# Reading an antibody interface with a Rhodococcus monooxygenase

Our target was an antibiotic biosynthesis monooxygenase from Rhodococcus, possibly just one domain of it: MSDLHVVATVQAKPGSEEMVRDGFPPLEVATRKEEGCVSYQIFESTTAVRTFVVLEVFESQEAFDAHLQTPHFQAWMNTFGEHLTGAPVVHILKALP

Our starting binder was this antibody Fv: VH: EVQLVESGGGLVQPDGSLRLSCAVSGYDYNIFVPDNWIRQAPGKGLEWVASVNFLNLTYYNPSVKGRITISRDDSKNTFYLQMNSLRAEDTAVYYCARISQDVDKPTPHVWGQGTLVTVSS VL: DIQLTQSPSSLSASVGDRVTITCRASQSLSLNGKNYLNWYQQKPGKAPKLLIYAASNLQSGVPSRFSGSGSGTDFTLTISSLQPEDFATYYCQQYFSSVQTFGQGTKVEIK

A model of the two together, with the target as the first chain:
């Protein structure tokens, strides 16, 4: 299996959590339509304030790189980036044996 | 208009360390264009060394992995290449470059003029 | 990593000649029908200059005598009528993979 696993974490600024939350469903729908996207699901943390976690699986590193170039991803970043406490924290993962 | 200027090259002894800097001026405002280092040994072809994107994800040529680190400092509009345990084969002109990964539209591809690193005992 | 093999490694040509340079990739550079391959021109002592992006698109400011074609693993740069300023070294580059690679280069010299 050569699937690429990715975890992305963002935190909304105080007062922006509802706006950021509401911005995710369109991103999720569009991302799931990408040819190389295996799964893409967004979660809100129940223990860390204003924190959202995206669990992502792509067919390859190249599919993930292409995802970062999509209009829907870049529009999301351009719209909501100023409402985050910092850049998304991203980990690219391989499964332990 | 975006300009890139490399600095920090020079003569260094084997096993030494050197940090290259790339100052970015004239902003293109496209955060999605990755920062890159490319090198060219005397009389040889181009070799990609490393890149870093707006998510701070870093990628390295396998030939340099473990000895070389790319990084960014957005507050200074500068990105860096930290080179450790230098060897003779690292002698090259080092270019910094902003190279678009967007396949659908023309975007600026901007290169610096290069800085020479010479590893010599 | 993805290996790029250019052919020929060098050539001699006269002003006005049609020049063709090939680049072959060890695996497909296509994703979603788009090809992740660039062509650059480099003159001695200068940084490379982008000529063609995405296999076939002419970069702004590049003369129309330059063209690119191909898909998947096989790509071609063509100079329809070589000019004195075109004597240089040409490189293909793939950006399909996050580990980018360049071809070994093709030197175009005056005959």
């Amino acid at each position: 299996m050569s699937d690429l696993h990715v975890v992305a974490t963002v935190q909304a600024k105080p007062g922006s959590e509802e706006m950021v939350r509401d911005g995710f469903p369109p991103l999720e729908v569009a991302t799931r339509k990408e040819e190389g996207c295996v799964s893409y699901q967004i979660f809100e943390s129940t223990t860390a304030v204003r924190t959202f976690v995206v669990l992502e699986v792509f067919e390859s590193q190249e599919a993930f790189d292409a995802h970062l170039q999509t209009p829907h991803f870049q529009a999301w970043m351009n719209t909501f980036g100023e409402h985050l406490t910092g850049a998304p924290v991203v980990h690219i993962l391989k499964a332990l044996p | 208009e975006v300009q890139l200027v490399e600095s920090g090259g020079g003569l260094v002894q084997p096993d030494g360390s050197l940090r290259l800097s790339c100052a970015v001026s004239g902003y293109d405002y496209n955060i999605f264009v990755p920062d890159n280092w490319i090198r060219q040994a005397p009389g040889k072809g181009l070799e990609w060394v490393a890149s870093v994107n707006f998510l701070n994800l870093t990628y390295y040529n396998p030939s340099v992995k473990g000895r070389i680190t790319i990084s960014r400092d957005d507050s200074k509009n500068t990105f860096y290449l930290q080179m450790n345990s230098l060897r003779a084969e690292d002698t090259a002109v080092y270019y910094c470059a902003r190279i678009s990964q967007d396949v659908d539209k023309p975007t600026p591809h901007v290169w610096g003029q290069g800085t020479l690193v010479t590893v010599s005992s | 990593d993805i290996q790029l093999t250019q052919s020929p490694s060098s050539l001699s040509a006269s002003v006005g000649d049609r020049v063709t340079i090939t680049c072959r990739a060890s695996q497909s550079l296509s994703l979603n029908g788009k090809n992740y391959l660039n062509w650059y021109q480099q003159k001695p002592g200068k940084a490379p200059k982008l000529l063609i992006y995405a296999a076939s698109n002419l970069q702004s400011g590049v003369p129309s005598r330059f063209s690119g074609s191909g898909s998947g693993t096989d790509f071609t740069l063509t100079i329809s009528s070589l000019q004195p300023e075109d004597f240089a070294t040409y490189y293909c580059q793939q950006y399909f993979s996050s580990v980018q690679t360049f071809g070994q280069g093709t030197k175009v010299e005056i005959k």

The site spanned a helical stretch between target Gln61 and Asn78, strand residues Val90 and Ile92, and loop residues including Glu35 and Pro88. Binder residues are marked HC (heavy chain) or LC (light chain), numbered sequentially along each chain, and unmarked residues are the target's. Each design was built on, and compared with, the best so far, which we'll call the template. All structures and effects here are model predictions, plausible but untested.

## 1. HC Thr58→Ile and HC Pro108→Ser

We began in CDR-H2 and CDR-H3, with two residues that had no stable hold on the target. The swaps rendered the binder less potent in the prediction, so the template stayed. Neither replacement reached the target either. The contacts offered no explanation, though losing a rigid proline may have loosened CDR-H3.

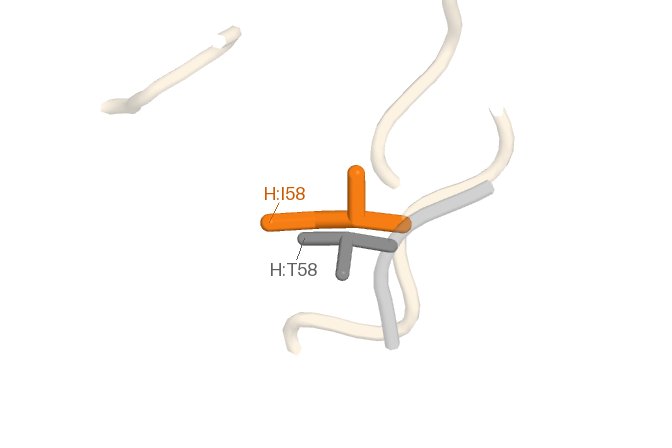
HC Thr58→Ile, with the old side chain gray, the new one orange and no target residue (blue in other close-ups) near enough to draw. These views use one predicted model apiece and draw its polar contacts as dashes; the text counts only contacts that most of the models share.

## 2. HC Ile31→Leu and HC Pro34→Val

Neither of these CDR-H1 residues touched the target consistently. Predicted engagement intensified, and this design became the template. HC Leu31 settled against Met77, while HC Val34 made no lasting contact. HC Phe54 traded Met77 for Leu68, HC Val103 gained contact with Gln69, and the HC Gln101 backbone hydrogen-bonded to Gln74. Such scattered changes suggested that the loops had reseated, though neither swap could be credited alone.

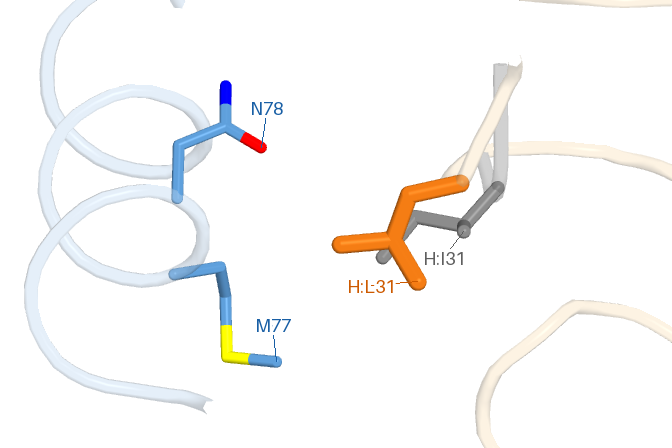
HC Ile31→Leu beside target Met77 and Asn78.

## 3. HC Thr58→Ile and HC Ser100→Thr

Like HC Thr58, HC Ser100 in CDR-H3 lacked a regular target partner. The pair was favorable for predicted binding, and both swaps joined the template. No new contacts appeared, so any benefit was presumably indirect, perhaps from branched side chains steadying the loops. In hindsight, HC Ser108 looked the likelier culprit in design 1, although the template had since changed.

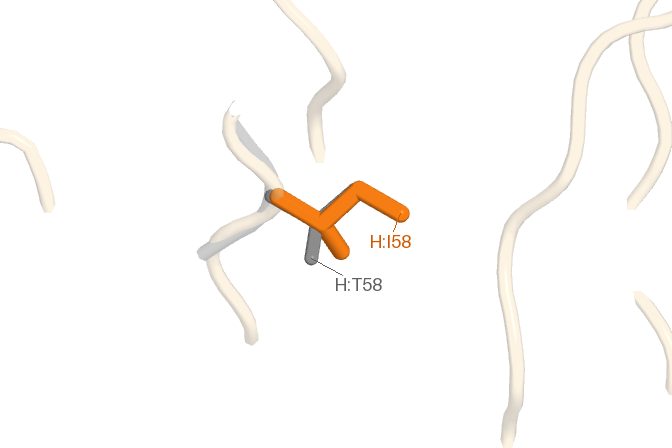
HC Thr58→Ile, with no target residue near enough to draw.

## 4. HC Tyr59→Leu and HC Gln101→Leu

HC Tyr59 hydrogen-bonded to Gln61, while HC Gln101 rested on Gln69 and bonded to Gln74 through its backbone. Adding these swaps was expected to make binding far weaker, and they were dropped. HC Leu101 kept both contacts, but HC Leu59, shorter and without a hydroxyl, lost Gln61. That loss was the likelier cause, and a new hydrogen bond from LC Ser98 to Asp65 evidently did not compensate.

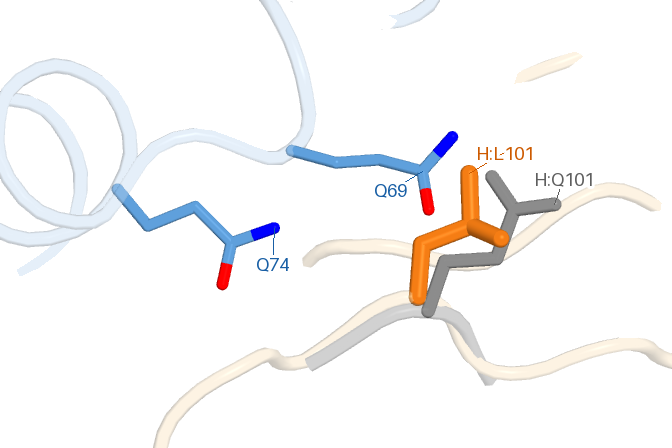
HC Gln101→Leu beside target Gln69 and Gln74.

## 5. LC Leu31→Met and LC Ser97→Ala

Over on the light chain, LC Leu31 lay against Glu35 and Ala66, and LC Ser97 grazed Glu62. The swaps left modelled potency about level, so the template stood. LC Met31 additionally reached Ala63, and LC Ala97 leaned on Glu62. The extra packing apparently bought little here.

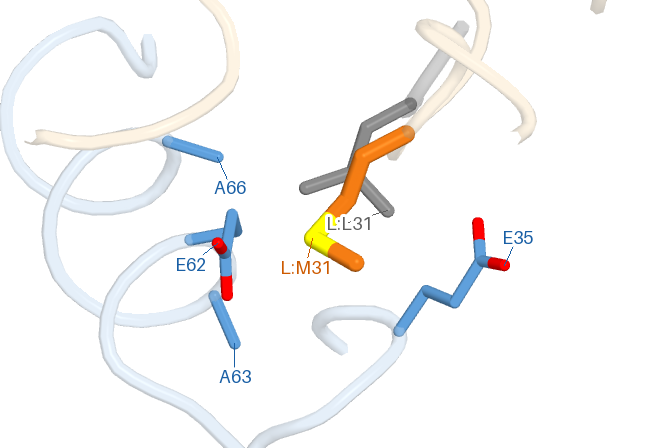
LC Leu31→Met among target Glu35, Glu62, Ala63 and Ala66.

## 6. HC Tyr29→Lys and HC Val103→Gly

HC Tyr29 had no persistent contact. HC Val103 nestled among Gln69, Thr70, Pro71 and Gln74, with a backbone hydrogen bond to Gln74. Computed engagement waned, and the design was set aside. HC Lys29 found no partner, and HC Gly103 only brushed the two glutamines. Removing the valine side chain probably emptied this niche and made the loop floppier.

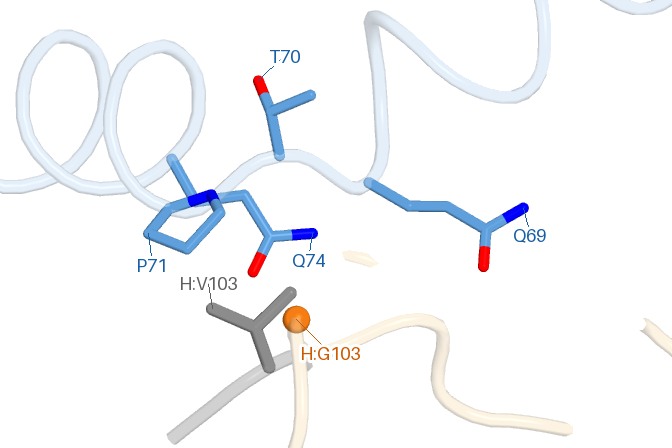
HC Val103→Gly beside target Gln69, Thr70, Pro71 and Gln74.

## 7. HC Leu31→Ile and HC Asp102→Glu

HC Leu31 sat against Met77, and HC Asp102 skimmed Gln74. The pair was roughly neutral for predicted binding and was not kept. HC Ile31 left Met77 and just touched Asn78, HC Glu102 remained peripheral, and LC Tyr36 closed on Ala66. Restoring isoleucine cost little, which cautioned against crediting leucine alone for design 2.

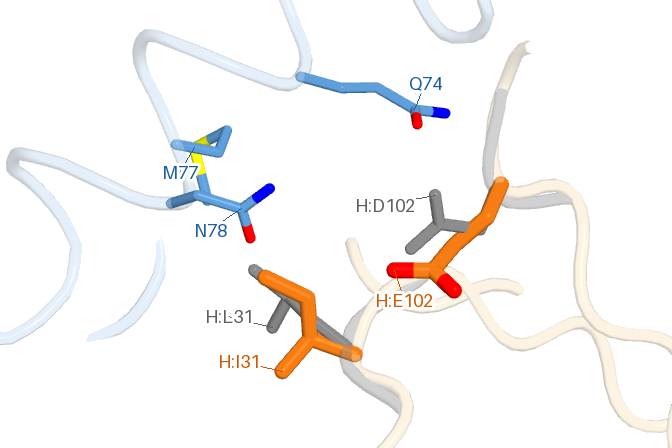
HC Leu31→Ile and HC Asp102→Glu near target Gln74, Met77 and Asn78.

## 8. HC Phe32→Leu and LC Phe96→Glu

Here were two aromatic rings: HC Phe32 covered Gln74, Met77 and Asn78, and LC Phe96 lay on Glu62. With these swaps, binding was predicted to be much weaker, so the template remained. HC Leu32 no longer reached Asn78, and LC Glu96 left Glu62, barely meeting Asp65 and Gln69. HC Phe54 regained Met77, but HC Leu31 and HC Val103 lost packing. Both the smaller side chain and a negative charge beside an acidic patch could have hurt.

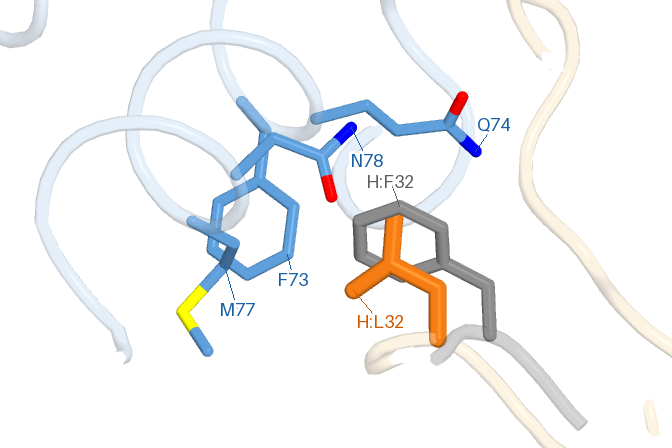
HC Phe32→Leu beside target Phe73, Gln74, Met77 and Asn78.

## 9. HC Phe32→Met and HC Asn53→Asp

The same ring on Gln74, Met77 and Asn78 was swapped alongside HC Asn53, which glanced off Leu68. This rendered the binder far less potent in the model, and neither swap survived. Again position 32 lost Asn78 and HC Leu31 lost Met77. The repetition suggested that a broad, flat ring suited this helix, though HC Asp53, a charge still grazing the nonpolar Leu68, may have shared the blame.

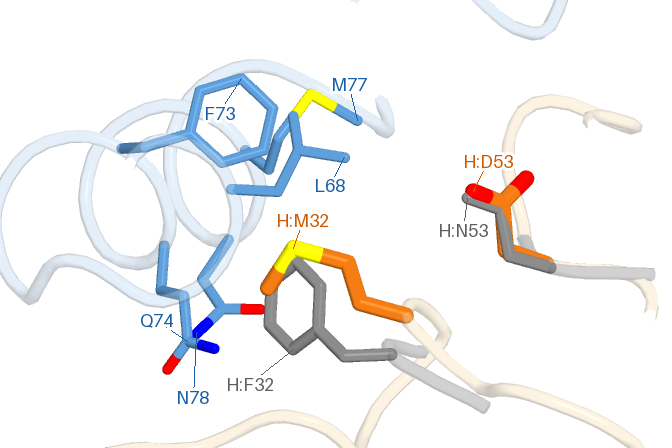
HC Phe32→Met and HC Asn53→Asp near target Leu68, Phe73, Gln74, Met77 and Asn78.

## 10. HC Gln101→Pro and HC Val103→Asp

Both original residues touched Gln69 and made backbone hydrogen bonds to Gln74, and HC Val103 also met Thr70 and Pro71. Predicted engagement fell steeply, leaving the template in place. HC Pro101 kept only Gln69, and HC Asp103 lost its hold altogether. Proline lacks a backbone NH and restricts loop shape, while aspartate is costly to bury, so either could have undone the grip.

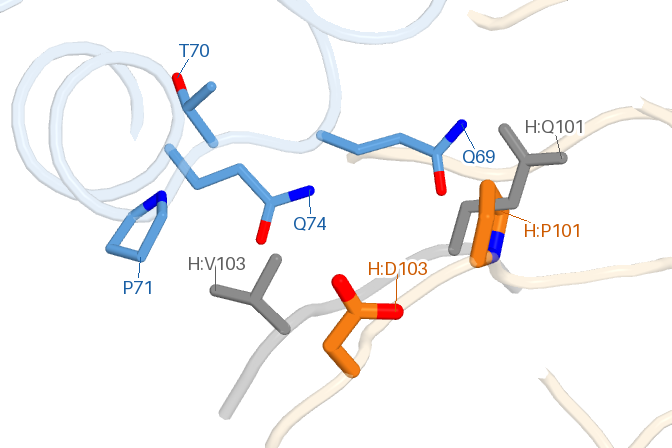
HC Gln101→Pro and HC Val103→Asp beside target Gln69, Thr70, Pro71 and Gln74.

## 11. LC Leu31→Val and LC Ser98→Tyr

LC Leu31 bridged Glu35 and Ala66, while LC Ser98 lightly touched Gln61 and Asp65. The pair was strongly unfavorable for computed binding and was discarded. LC Val31 kept only Ala66, and LC Lys34 lost its hydrogen bond to Gln69. Yet LC Tyr98 pressed against Asp65 and Leu68, and its backbone, LC Ser97 and HC Tyr59 all hydrogen-bonded to Asp65. The contacts did not readily explain the drop, though the bulky ring may have strained the fit.

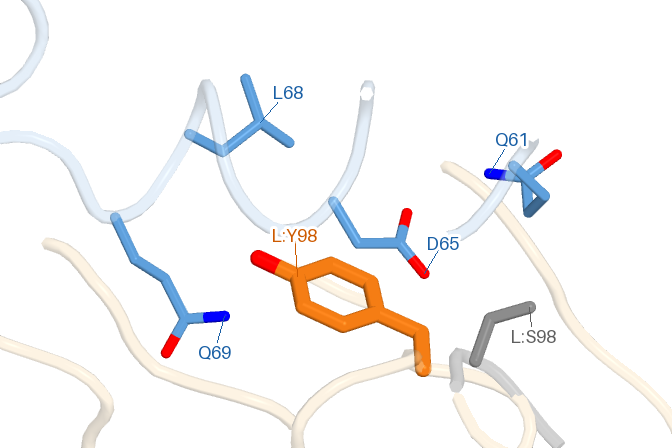
LC Ser98→Tyr beside target Gln61, Asp65, Leu68 and Gln69.

## 12. HC Leu31→Ile and LC Tyr36→Arg

HC Leu31 rested on Met77, and LC Tyr36 skirted Ala66 and Gln69. Adding these swaps was expected to make little difference to binding, and the template held. This time HC Ile31 retained Met77, and LC Arg36 lay against Ala66. LC Leu31 lost Glu35 and LC Lys34 lost its bond to Gln69, suggesting that both contacts were expendable.

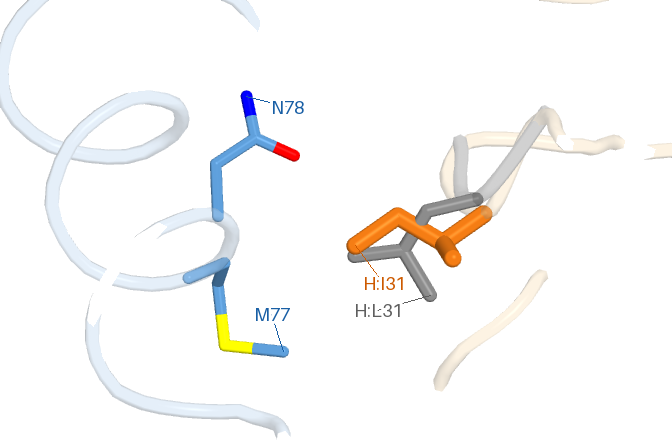
HC Leu31→Ile beside target Met77 and Asn78.

## 13. HC Leu57→Ile and HC Gln101→Tyr

HC Leu57 occupied a hydrophobic patch of Phe64, Val90 and Ile92, and HC Gln101 held Gln69 and Gln74. The swaps lowered predicted potency and were not carried forward. Both replacements kept those contacts, and HC Tyr59 gained a hydrogen bond to Asp65. With no lost partner to blame, we could only suspect a subtler mismatch in shape.

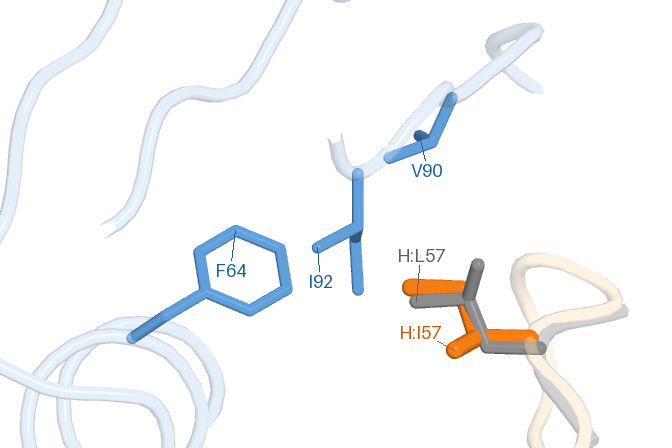
HC Leu57→Ile against target Phe64, Val90 and Ile92.

## 14. HC Leu57→Arg and HC Tyr59→Arg

These CDR-H2 residues supplied the packing on Phe64, Val90 and Ile92 and the hydrogen bond to Gln61. Modelled engagement dropped sharply, and the template was retained. The variant could not be placed reliably on the target, so there were no new contacts to read. Plausibly, a charge on the hydrophobic patch and the loss of the tyrosine both contributed.

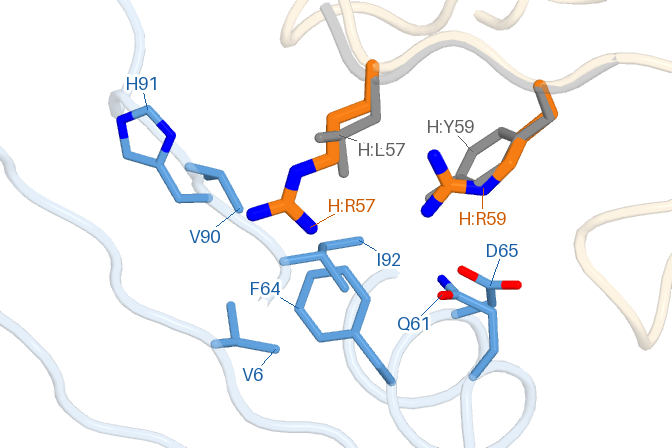
HC Leu57→Arg and HC Tyr59→Arg, laid onto the template's pose near target Val6, Gln61, Phe64, Asp65, Val90, His91 and Ile92.

## 15. LC Leu31→Val and LC Tyr36→Leu

In CDR-L1, LC Leu31 touched Glu35 and Ala66, and LC Tyr36 brushed Ala66 and Gln69. The pair was about neutral for predicted binding and was not adopted. LC Val31 kept only Ala66, and LC Leu36 just reached Gln69. LC Ser98 gained a hydrogen bond to Asp65, while HC Val103 lost Pro71 and LC Lys34 lost Gln69. Since LC Val31 was tolerated here, LC Tyr98 became the main suspect in design 11.

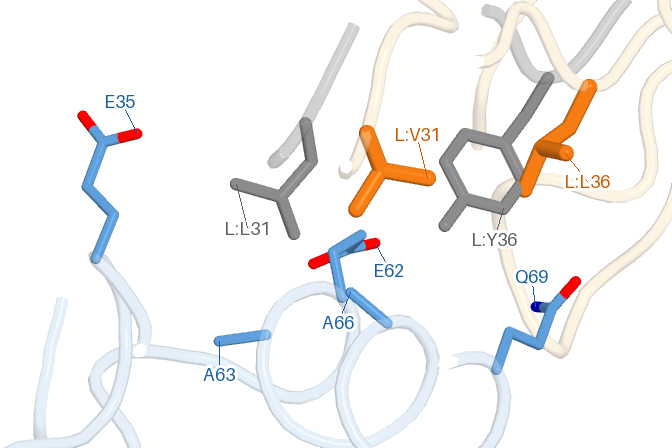
LC Leu31→Val and LC Tyr36→Leu near target Glu35, Glu62, Ala63, Ala66 and Gln69.

## What this target asked of a binder

The best overall was design 3, carrying HC Ile31→Leu, HC Pro34→Val, HC Thr58→Ile and HC Ser100→Thr. It was predicted to bind far better than the start, with a confidently modelled interface.

Its sequence was: VH: EVQLVESGGGLVQPDGSLRLSCAVSGYDYNLFVVDNWIRQAPGKGLEWVASVNFLNLIYYNPSVKGRITISRDDSKNTFYLQMNSLRAEDTAVYYCARITQDVDKPTPHVWGQGTLVTVSS VL: DIQLTQSPSSLSASVGDRVTITCRASQSLSLNGKNYLNWYQQKPGKAPKLLIYAASNLQSGVPSRFSGSGSGTDFTLTISSLQPEDFATYYCQQYFSSVQTFGQGTKVEIK

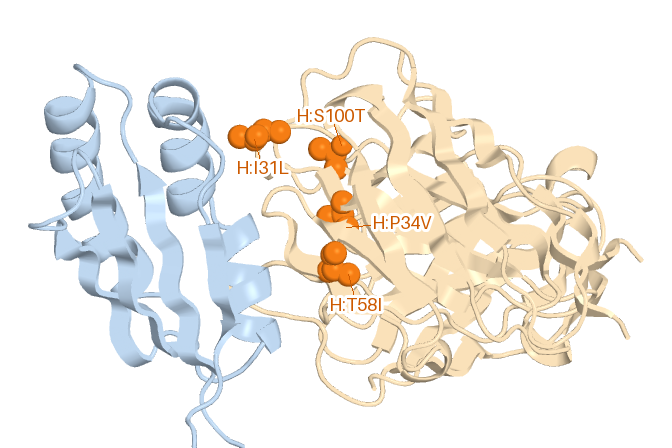
The final complex, with the target pale blue, the binder pale orange and side chains that differ from the start as orange spheres.

Swaps came in pairs, so lessons about single positions remained inferences. The predictions favored a heavy-chain core: an aromatic HC Phe32 across Gln74, Met77 and Asn78, a hydrophobic HC Leu57 on Phe64, Val90 and Ile92, and HC Tyr59 hydrogen-bonding to Gln61. In CDR-H3, they favored HC Gln101 and a compact, nonpolar HC Val103, both holding Gln74 through the backbone. HC Phe54 on Phe73 and HC Leu55 on Leu68, Pro88 and Val90 added nonpolar packing but were never varied.

At the edges, the predictions accepted leucine or isoleucine at HC 31 and several side chains at LC 31 and LC 36, while favoring LC Phe96 on Glu62 and a small residue at LC 98. They argued against charges at HC 57 and HC 103, an acid at LC 96, proline at HC 101, and giving up the rings at HC 32 and HC 59.